The starting design is a 73-residue minibinder that lays its third and fourth helices, and the loop between them, against an N-acetyltransferase ESCO zinc-finger domain-containing protein from Pseudomonas. All structures and binding outcomes described here come from computation, not from experiment.

Target sequence: MQITSIHIKQVKRLAKQLESIYPTLKMGQRLDKAATQYLGIRNYHEVHCLYDKWVMLHVHPSEDADRVSKCAYCEFIFAPDIKENLQSHRKIHEQFHEACVSLGYQPGNYVRRELMKRDGREQAESGQSVEIRVEGVLILLRGWFDRSLADAIHGKYWRKHPTFEAYVAMIQDTVGSSYHDLQRILKERYGYLPCVIQAGNSYWYPEHD

Starting design: MIDLSPIIDAATGMSIDDFIPLFRSMMANGRFSSSKSSFRLLSEALNDSSNDDRRQHIKDLFIRLLRRLLRRQ

Modelled complex:
């Protein structure tokens, strides 16, 4: 069973609530009881072991001795032999997961975004109809959007990040340079918000920092 | 064999804005292809980041890798 940060928070919340029912139990005993009642897991230590496995699930060992790793989920890059880097990874991993849960959307990682851009570009260039080509541009733009949103999660301004539809309106000067014949359709469907995203850039930033 | 000490000293003293073109030049020249996995990951992460704290973290990791390579020389 995969345990996430949400499960740990719920176990801790239940353990706090159990104090009124079991006032003689120590916090460790209430955590164990909450782990069993909520998750059917033997004890709180086992919940944490499963959580730690989840945090590291997408971290692949380096094939060289250089000791830099990247989490394929939260995309944090770190040196696993440095304790502070491991602690930072847990924090960023939880932050990324909480953002994705709150948004109801997980941006694709680097590999996923590169595939969307390639597939979208191919479809936009070789599609047999205008509609198929527009769909291709939107797939490409989803790759750019996911890159921008992932960066906003790391920068802690993701709550302000535009929706995909608003992002399409903002990015159109960059799109127009490559797909001029589709730009009128995109403007009709999504609107046009010039000068929000700098030409040649795919990142959205909050207005002021 | 490339002397890494001047590169480490220069990179350590640079702003992040000055560091980025230096890093990209070094990756393009293939100087670190033998350590390809970690330097490739750093290059991908730098290219996918616009956040200054992330970029500084990537720079710190790069300098650490260079110091490790220097100790091997």
């Amino acid at each position: 069973m995969q345990i996430t940060s949400i499960h740990i928070k719920q176990v801790k919340r239940l353990a706090k609530q159990l104090e009124s029912i079991y006032p003689t139990l120590k916090m460790g005993q209430r955590l164990d009881k909450a782990a069993t009642q909520y998750l059917g897991i033997r004890n709180y230590h086992e919940v944490h072991c499963l959580y730690d496995k989840w945090v590291m699930l997408h971290v692949h060992p380096s094939e060289d001795a250089d000791r830099v790793s990247k989490c394929a989920y939260c995309e944090f890059i770190f040196a696993p032999d440095i304790k502070e880097n491991l602690q930072s990874h847990r924090k960023i991993h939880e932050q990324f997961h909480e953002a994705c849960v709150s948004l109801g959307y997980q941006p694709g990682n680097y590999v996923r975004r590169e595939l969307m851009k390639r597939d979208g570009r191919e479809q936009a260039e070789s599609g047999q109809s205008v509609e198929i080509r527009v769909e291709g541009v939107l797939i490409l733009l989803r790759g750019w959007f996911d890159r921008s949103l992932a960066d906003a999660i790391h920068g802690k301004y993701w709550r302000k990040h535009p929706t995909f539809e608003a992002y399409v309106a903002m990015i159109q000067d960059t799109v127009g340079s490559s797909y001029h014949d589709l730009q009128r359709i995109l403007k009709e469907r999504y609107g046009y918000l010039p000068c929000v995203i700098q030409a040649g850039n795919s990142y959205w930033y909050p207005e002021h920092d | 064999m490339i002397d890494l000490s001047p590169i480490i000293d220069a990179a350590t003293g640079m702003s992040i804005d000055d560091f980025i073109p230096l890093f990209r030049s070094m990756m393009a020249n293939g100087r670190f292809s033998s350590s390809k996995s970690s330097f490739r990951l750093l290059s991908e992460a730098l290219n996918d980041s616009s956040n200054d704290d992330r970029r500084q973290h990537i720079k710190d990791l790069f300098i650490r890798l260079l110091r490790r390579l220097l100790r091997r020389q």

The binder's Leu42, Ala45, His57 and Leu61 gather around Ile77, on a target strand. In the connecting loop, binder Asp48 pairs with the target's Arg113 and Arg147, while binder Ser50 hydrogen-bonds to target Asp151 and Tyr205. Farther along the fourth helix, the binder meets a charged target loop that includes Asp66 and Arg67. This design is the first baseline, and each variant is compared with the best design so far.

With S37R/R54Y, predicted affinity rises. Binder Ser37 only grazed the target, whereas arginine forms a salt bridge with target Asp66. Binder position 54, in the fourth helix, trades a salt bridge with target Asp151 for tyrosine packing against Phe76 and a hydrogen bond to the Ile77 backbone. Either the new charge pair or the ring's fit along the strand could account for the gain. Both mutations enter the baseline.

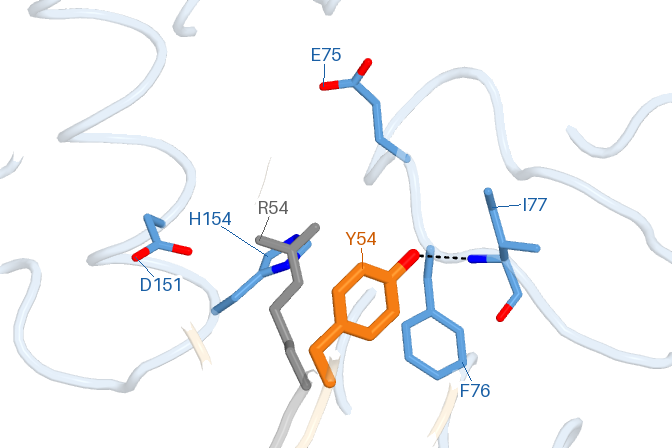
R54Y, with the old side chain in gray, the new one in orange, and target residues including Phe76, Ile77 and Asp151 in blue. The close-ups each come from a single predicted structure, whose polar contacts are dashed; the description keeps to bonds found in a majority of the models.

L61S/R68Y lowers predicted affinity sharply, and the model finds no convincing bound arrangement. In the baseline, binder Leu61 covers the target's Ile77, Phe78 and Ala79, and binder Arg68 hydrogen-bonds to the backbone of target Asp64. A small, polar serine would poorly cover that nonpolar patch, though the tyrosine may share the blame.

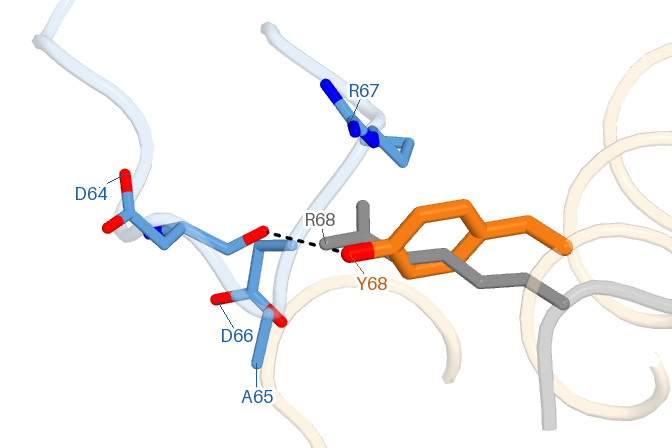
R68Y beside target Asp64, Asp66 and Arg67.

A45F/L61I also brings a steep fall in predicted affinity, again without a reliable placement. Both original binder residues touch target Ile77. Phenylalanine may be too large for the alanine's space, and isoleucine, which branches close to the backbone, may not reproduce the leucine's fit.

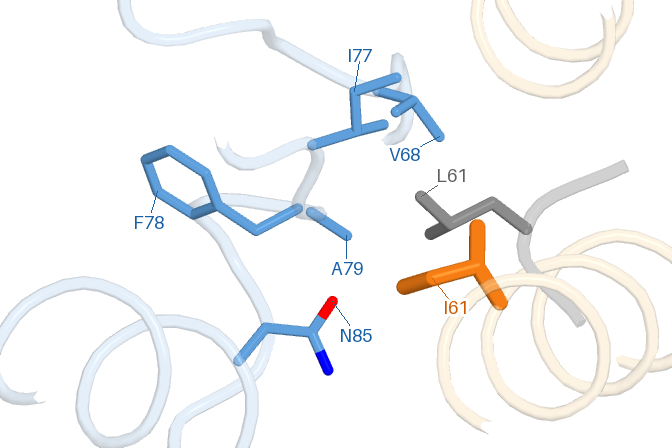
L61I near target Ile77, Phe78 and Ala79.

Predicted affinity falls with S38F/E44Q/R68Q. In the binder's third helix, Phe38 rests on target Val68 in place of serine's hydrogen bond to Asp66, and Gln44 stays against target Tyr110. Binder Gln68 lacks arginine's bond to the target backbone, and binder Ala45 loses touch with target Ile77. The added packing apparently fails to repay these losses.

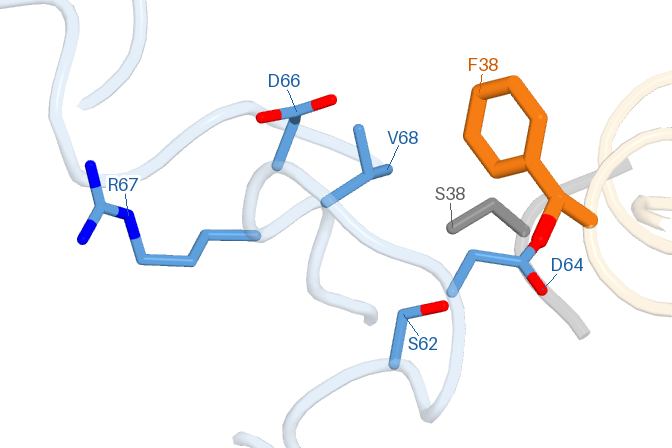
S38F beside target Asp66 and Val68.

For E44A/N51E/R64L, predicted affinity again falls. Binder Ala44 no longer reaches target Tyr110, while Glu51 in the binder loop gains contact with target His154 and Gly155. Binder Leu64 still packs against target Ile82 but cannot keep arginine's salt bridge to Asp81, which passes to binder Arg68. The shortening at 44 and the loss of a polar group at 64 are both plausible costs.

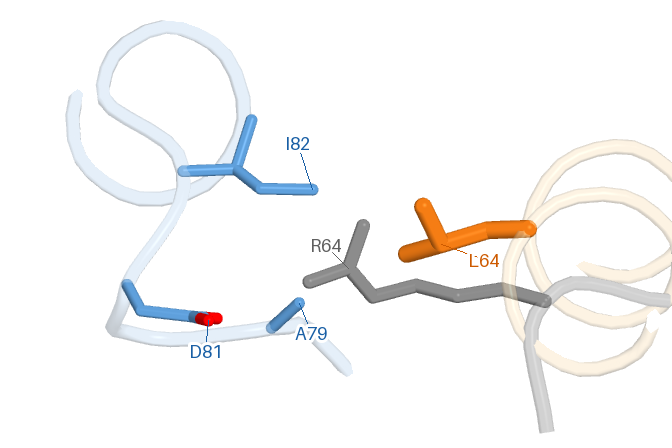
R64L near target Ala79, Asp81 and Ile82.

R64Y on its own raises predicted affinity. The binder's tyrosine keeps the contact with target Ile82, adds Ala79, and replaces the salt bridge to Asp81 with a hydrogen bond. Binder Arg68 also pairs with that aspartate. A ring tipped with a hydroxyl seems well suited to a site where nonpolar surface borders an acid. The mutation is carried forward.

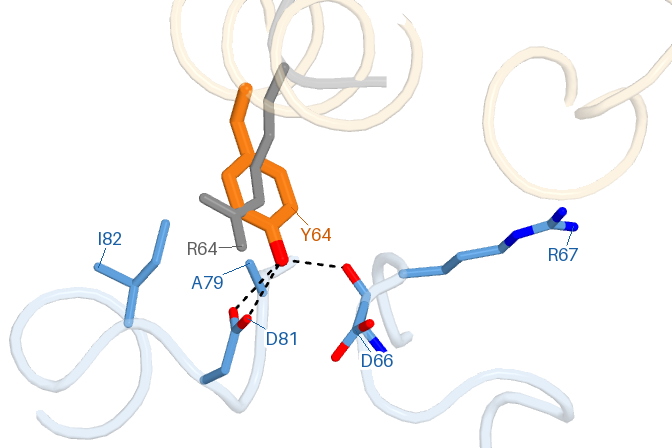
R64Y with target Ala79, Asp81 and Ile82.

S38W/L41I/S49Y leaves predicted affinity essentially unchanged. Binder Trp38 lies against target Asp66, where serine made little contact, and binder residue 41 shifts from target Lys70 to Ile77. In the binder loop, Tyr49 exchanges serine's hydrogen bond to target Asp151 for one to Glu75 and spreads over Ala150 and His154. The extra contact yields no net benefit, and the baseline stands.

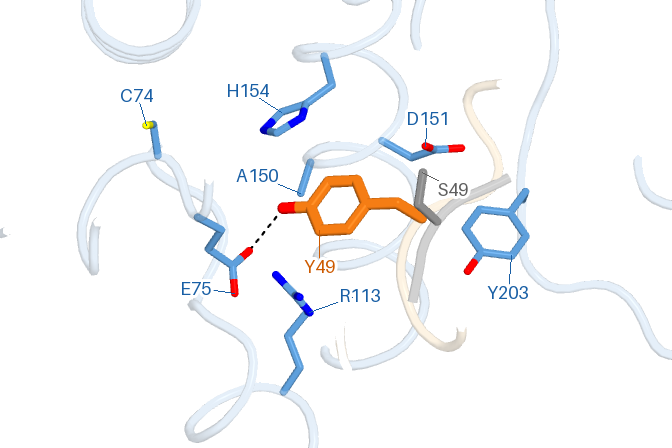
S49Y among target Glu75, Ala150, Asp151 and His154.

Predicted affinity drops heavily with D48S/Y64G/R68Q. Binder Ser48 keeps the backbone hydrogen bond to target Tyr203 but loses the salt bridge to Arg113. Binder Gly64 gives up the tyrosine's contacts, and binder Gln68 cannot form a salt bridge with target Asp81. Two separate parts of the interface are stripped at once, so their contributions cannot be separated.

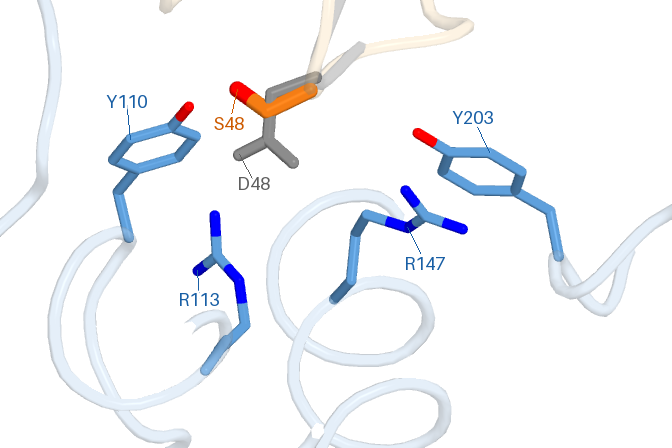
D48S near target Tyr110, Arg113 and Arg147.

L42M/E44A/D48F likewise produces a large fall in predicted affinity. Binder Met42 reaches target Ile77 better than leucine did, but binder Ala44 abandons target Tyr110. Binder Phe48 packs against the target's Arg113 and Arg147 without offering a counter-charge, which suggests that filling this basic site is no substitute for an acid.

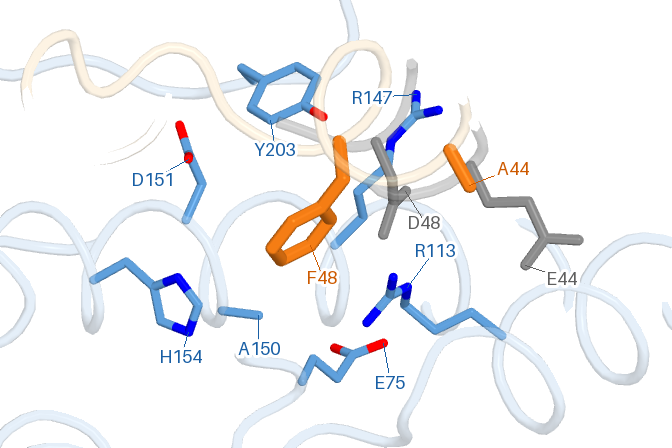
D48F and E44A, with target residues including Arg113, Arg147 and Ala150.

S50G makes no appreciable difference to predicted affinity. The binder's serine hydrogen-bonded to target Asp151 and Tyr205 and touched Tyr203, whereas glycine makes only a backbone bond to Tyr205. The serine's contacts may be worth little, or glycine's freedom in a loop may compensate for them. The baseline keeps serine.

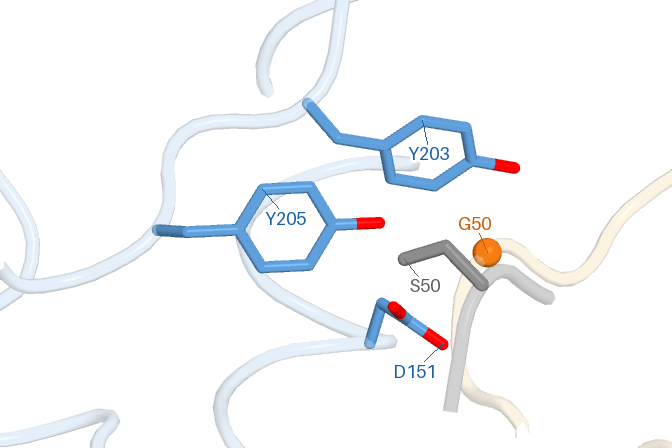
S50G beside target Asp151, Tyr203 and Tyr205.

With S38D/L65Q, predicted affinity holds level. Binder Asp38 forms a salt bridge with target Arg67, which serine only brushed. Binder Gln65 retains leucine's contact with target Val68 and adds a hydrogen bond to the Asp66 backbone. Meanwhile binder Arg68 loses its pairing with target Asp81, so gains and losses may cancel. Neither mutation is kept.

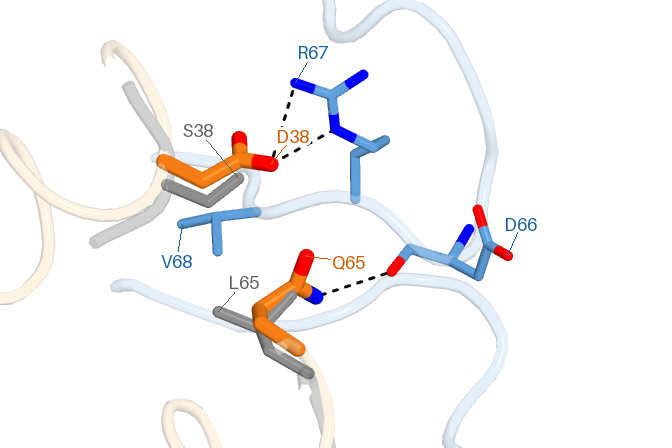
S38D and L65Q against target Asp66, Arg67 and Val68.

L41M/N47Y/Y64A lowers predicted affinity. Binder Met41 extends beyond target Lys70 to Val68, Ser69 and Ile77, and binder Tyr47 makes a backbone hydrogen bond to target Arg147 where asparagine did little. Binder Ala64, however, scarcely reaches target Ile82 and loses Ala79 and Asp81. Given the tyrosine's earlier benefit, its removal is a likely cause.

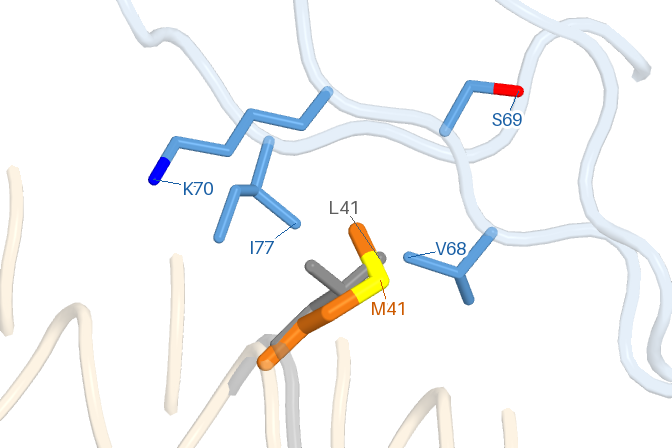
L41M with target Val68, Ser69, Lys70 and Ile77.

Predicted affinity falls a long way with D48Q/L61M. Binder Gln48 hydrogen-bonds to target Arg113 and Glu114, but has no charge for a salt bridge. Binder Met61 touches only target Phe78, where leucine also met Val68, Ile77 and Ala79. Both mutations look conservative, yet they appear to remove just what these sites select: charge at one and shape at the other.

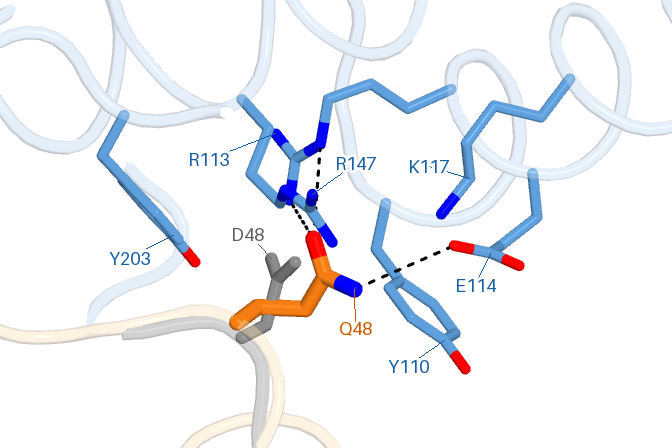
D48Q near target Tyr110, Arg113, Glu114 and Arg147.

L41M/L65H causes a marked fall in predicted affinity. Binder Met41 keeps target Lys70 and adds Val68, while binder His65 meets target Asp66 instead of leucine's partners, Arg67 and Val68. Histidine may sit poorly here, but both methionine variants at 41 have fared badly, and these modest contact changes do not explain so large a loss.

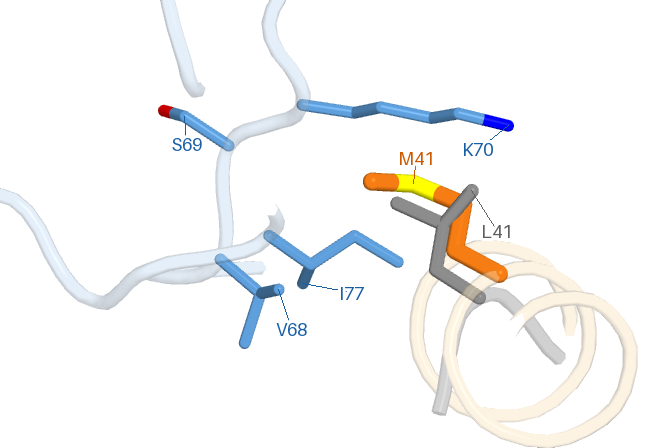
L41M alongside target Val68 and Lys70.

The single mutation S49T raises predicted affinity. The binder's threonine preserves serine's hydrogen bond to target Asp151 and gains a backbone bond to Tyr203. Its extra methyl group may steady the loop in a favorable shape while leaving the hydroxyl available. Thr49 joins the baseline.

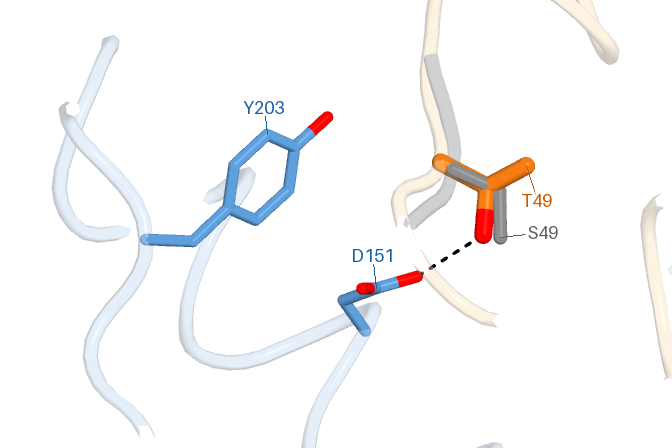
S49T with target Asp151 and Tyr203.

Predicted affinity rises with I2L/L42I/L65V, and all three are kept. Binder residue 2 makes no lasting target contact before or after, and Ile42, like leucine, only skims target Ile77. Binder Val65 touches target Val68 more lightly than leucine did. Nearby, binder Arg37 gains a hydrogen bond to that valine's backbone as Ser38 loses one, and Leu41 packs against its side chain. The helices may settle differently, but the contacts offer no clear explanation.

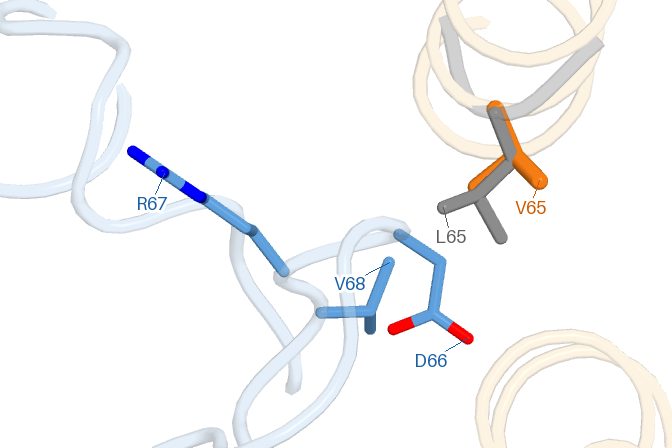
L65V near target Asp66, Arg67 and Val68.

The best design overall therefore carries I2L/S37R/L42I/S49T/R54Y/R64Y/L65V. Its predicted affinity is far above that of the starting design, and its interface is modelled with confidence.

Final design: MLDLSPIIDAATGMSIDDFIPLFRSMMANGRFSSSKRSFRLISEALNDTSNDDYRQHIKDLFIYVLRRLLRRQ

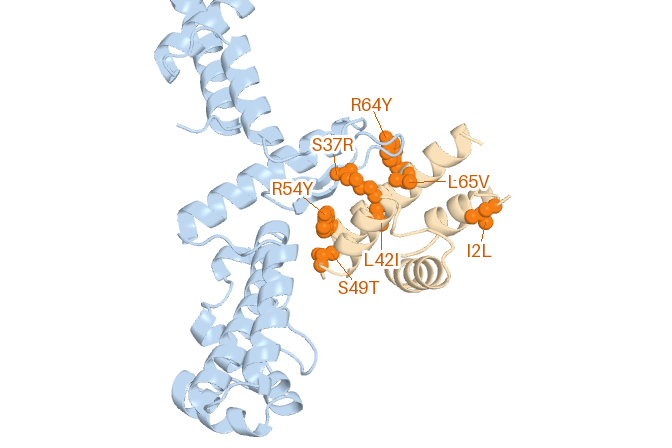
The whole final complex, with the target in pale blue, the binder in pale orange, and side chains that differ from the start as orange spheres.

The predictions favor a binder that fits closely over the target's Ile77 and Phe78, with leucine at binder position 61 and a small alanine at 45, flanked by His57 and Tyr54 hydrogen-bonding to the strand's backbone. They also favor aspartate at binder position 48, facing target Arg113 and Arg147. Every variant that replaces Leu61 or Asp48 loses heavily in predicted affinity, although each carries other mutations too. The clearest individual preferences are tyrosine at binder position 64, spanning target Ala79, Asp81 and Ile82, and threonine at 49, bonding to target Asp151.

Around these, the predictions support keeping binder Glu44 against target Tyr110, Arg68 within reach of target Asp81, and Arg37 beside the target's charged loop. Binder positions 38 and 50 appear more forgiving, and 65 accepts valine or glutamine. The changes to avoid are neutralizing binder residue 48, reshaping 61 and shortening 44 or 64, with caution also warranted for phenylalanine at 45, methionine at 41 and histidine at 65. On this surface, matching charge and shape appears to matter more than simply adding contact.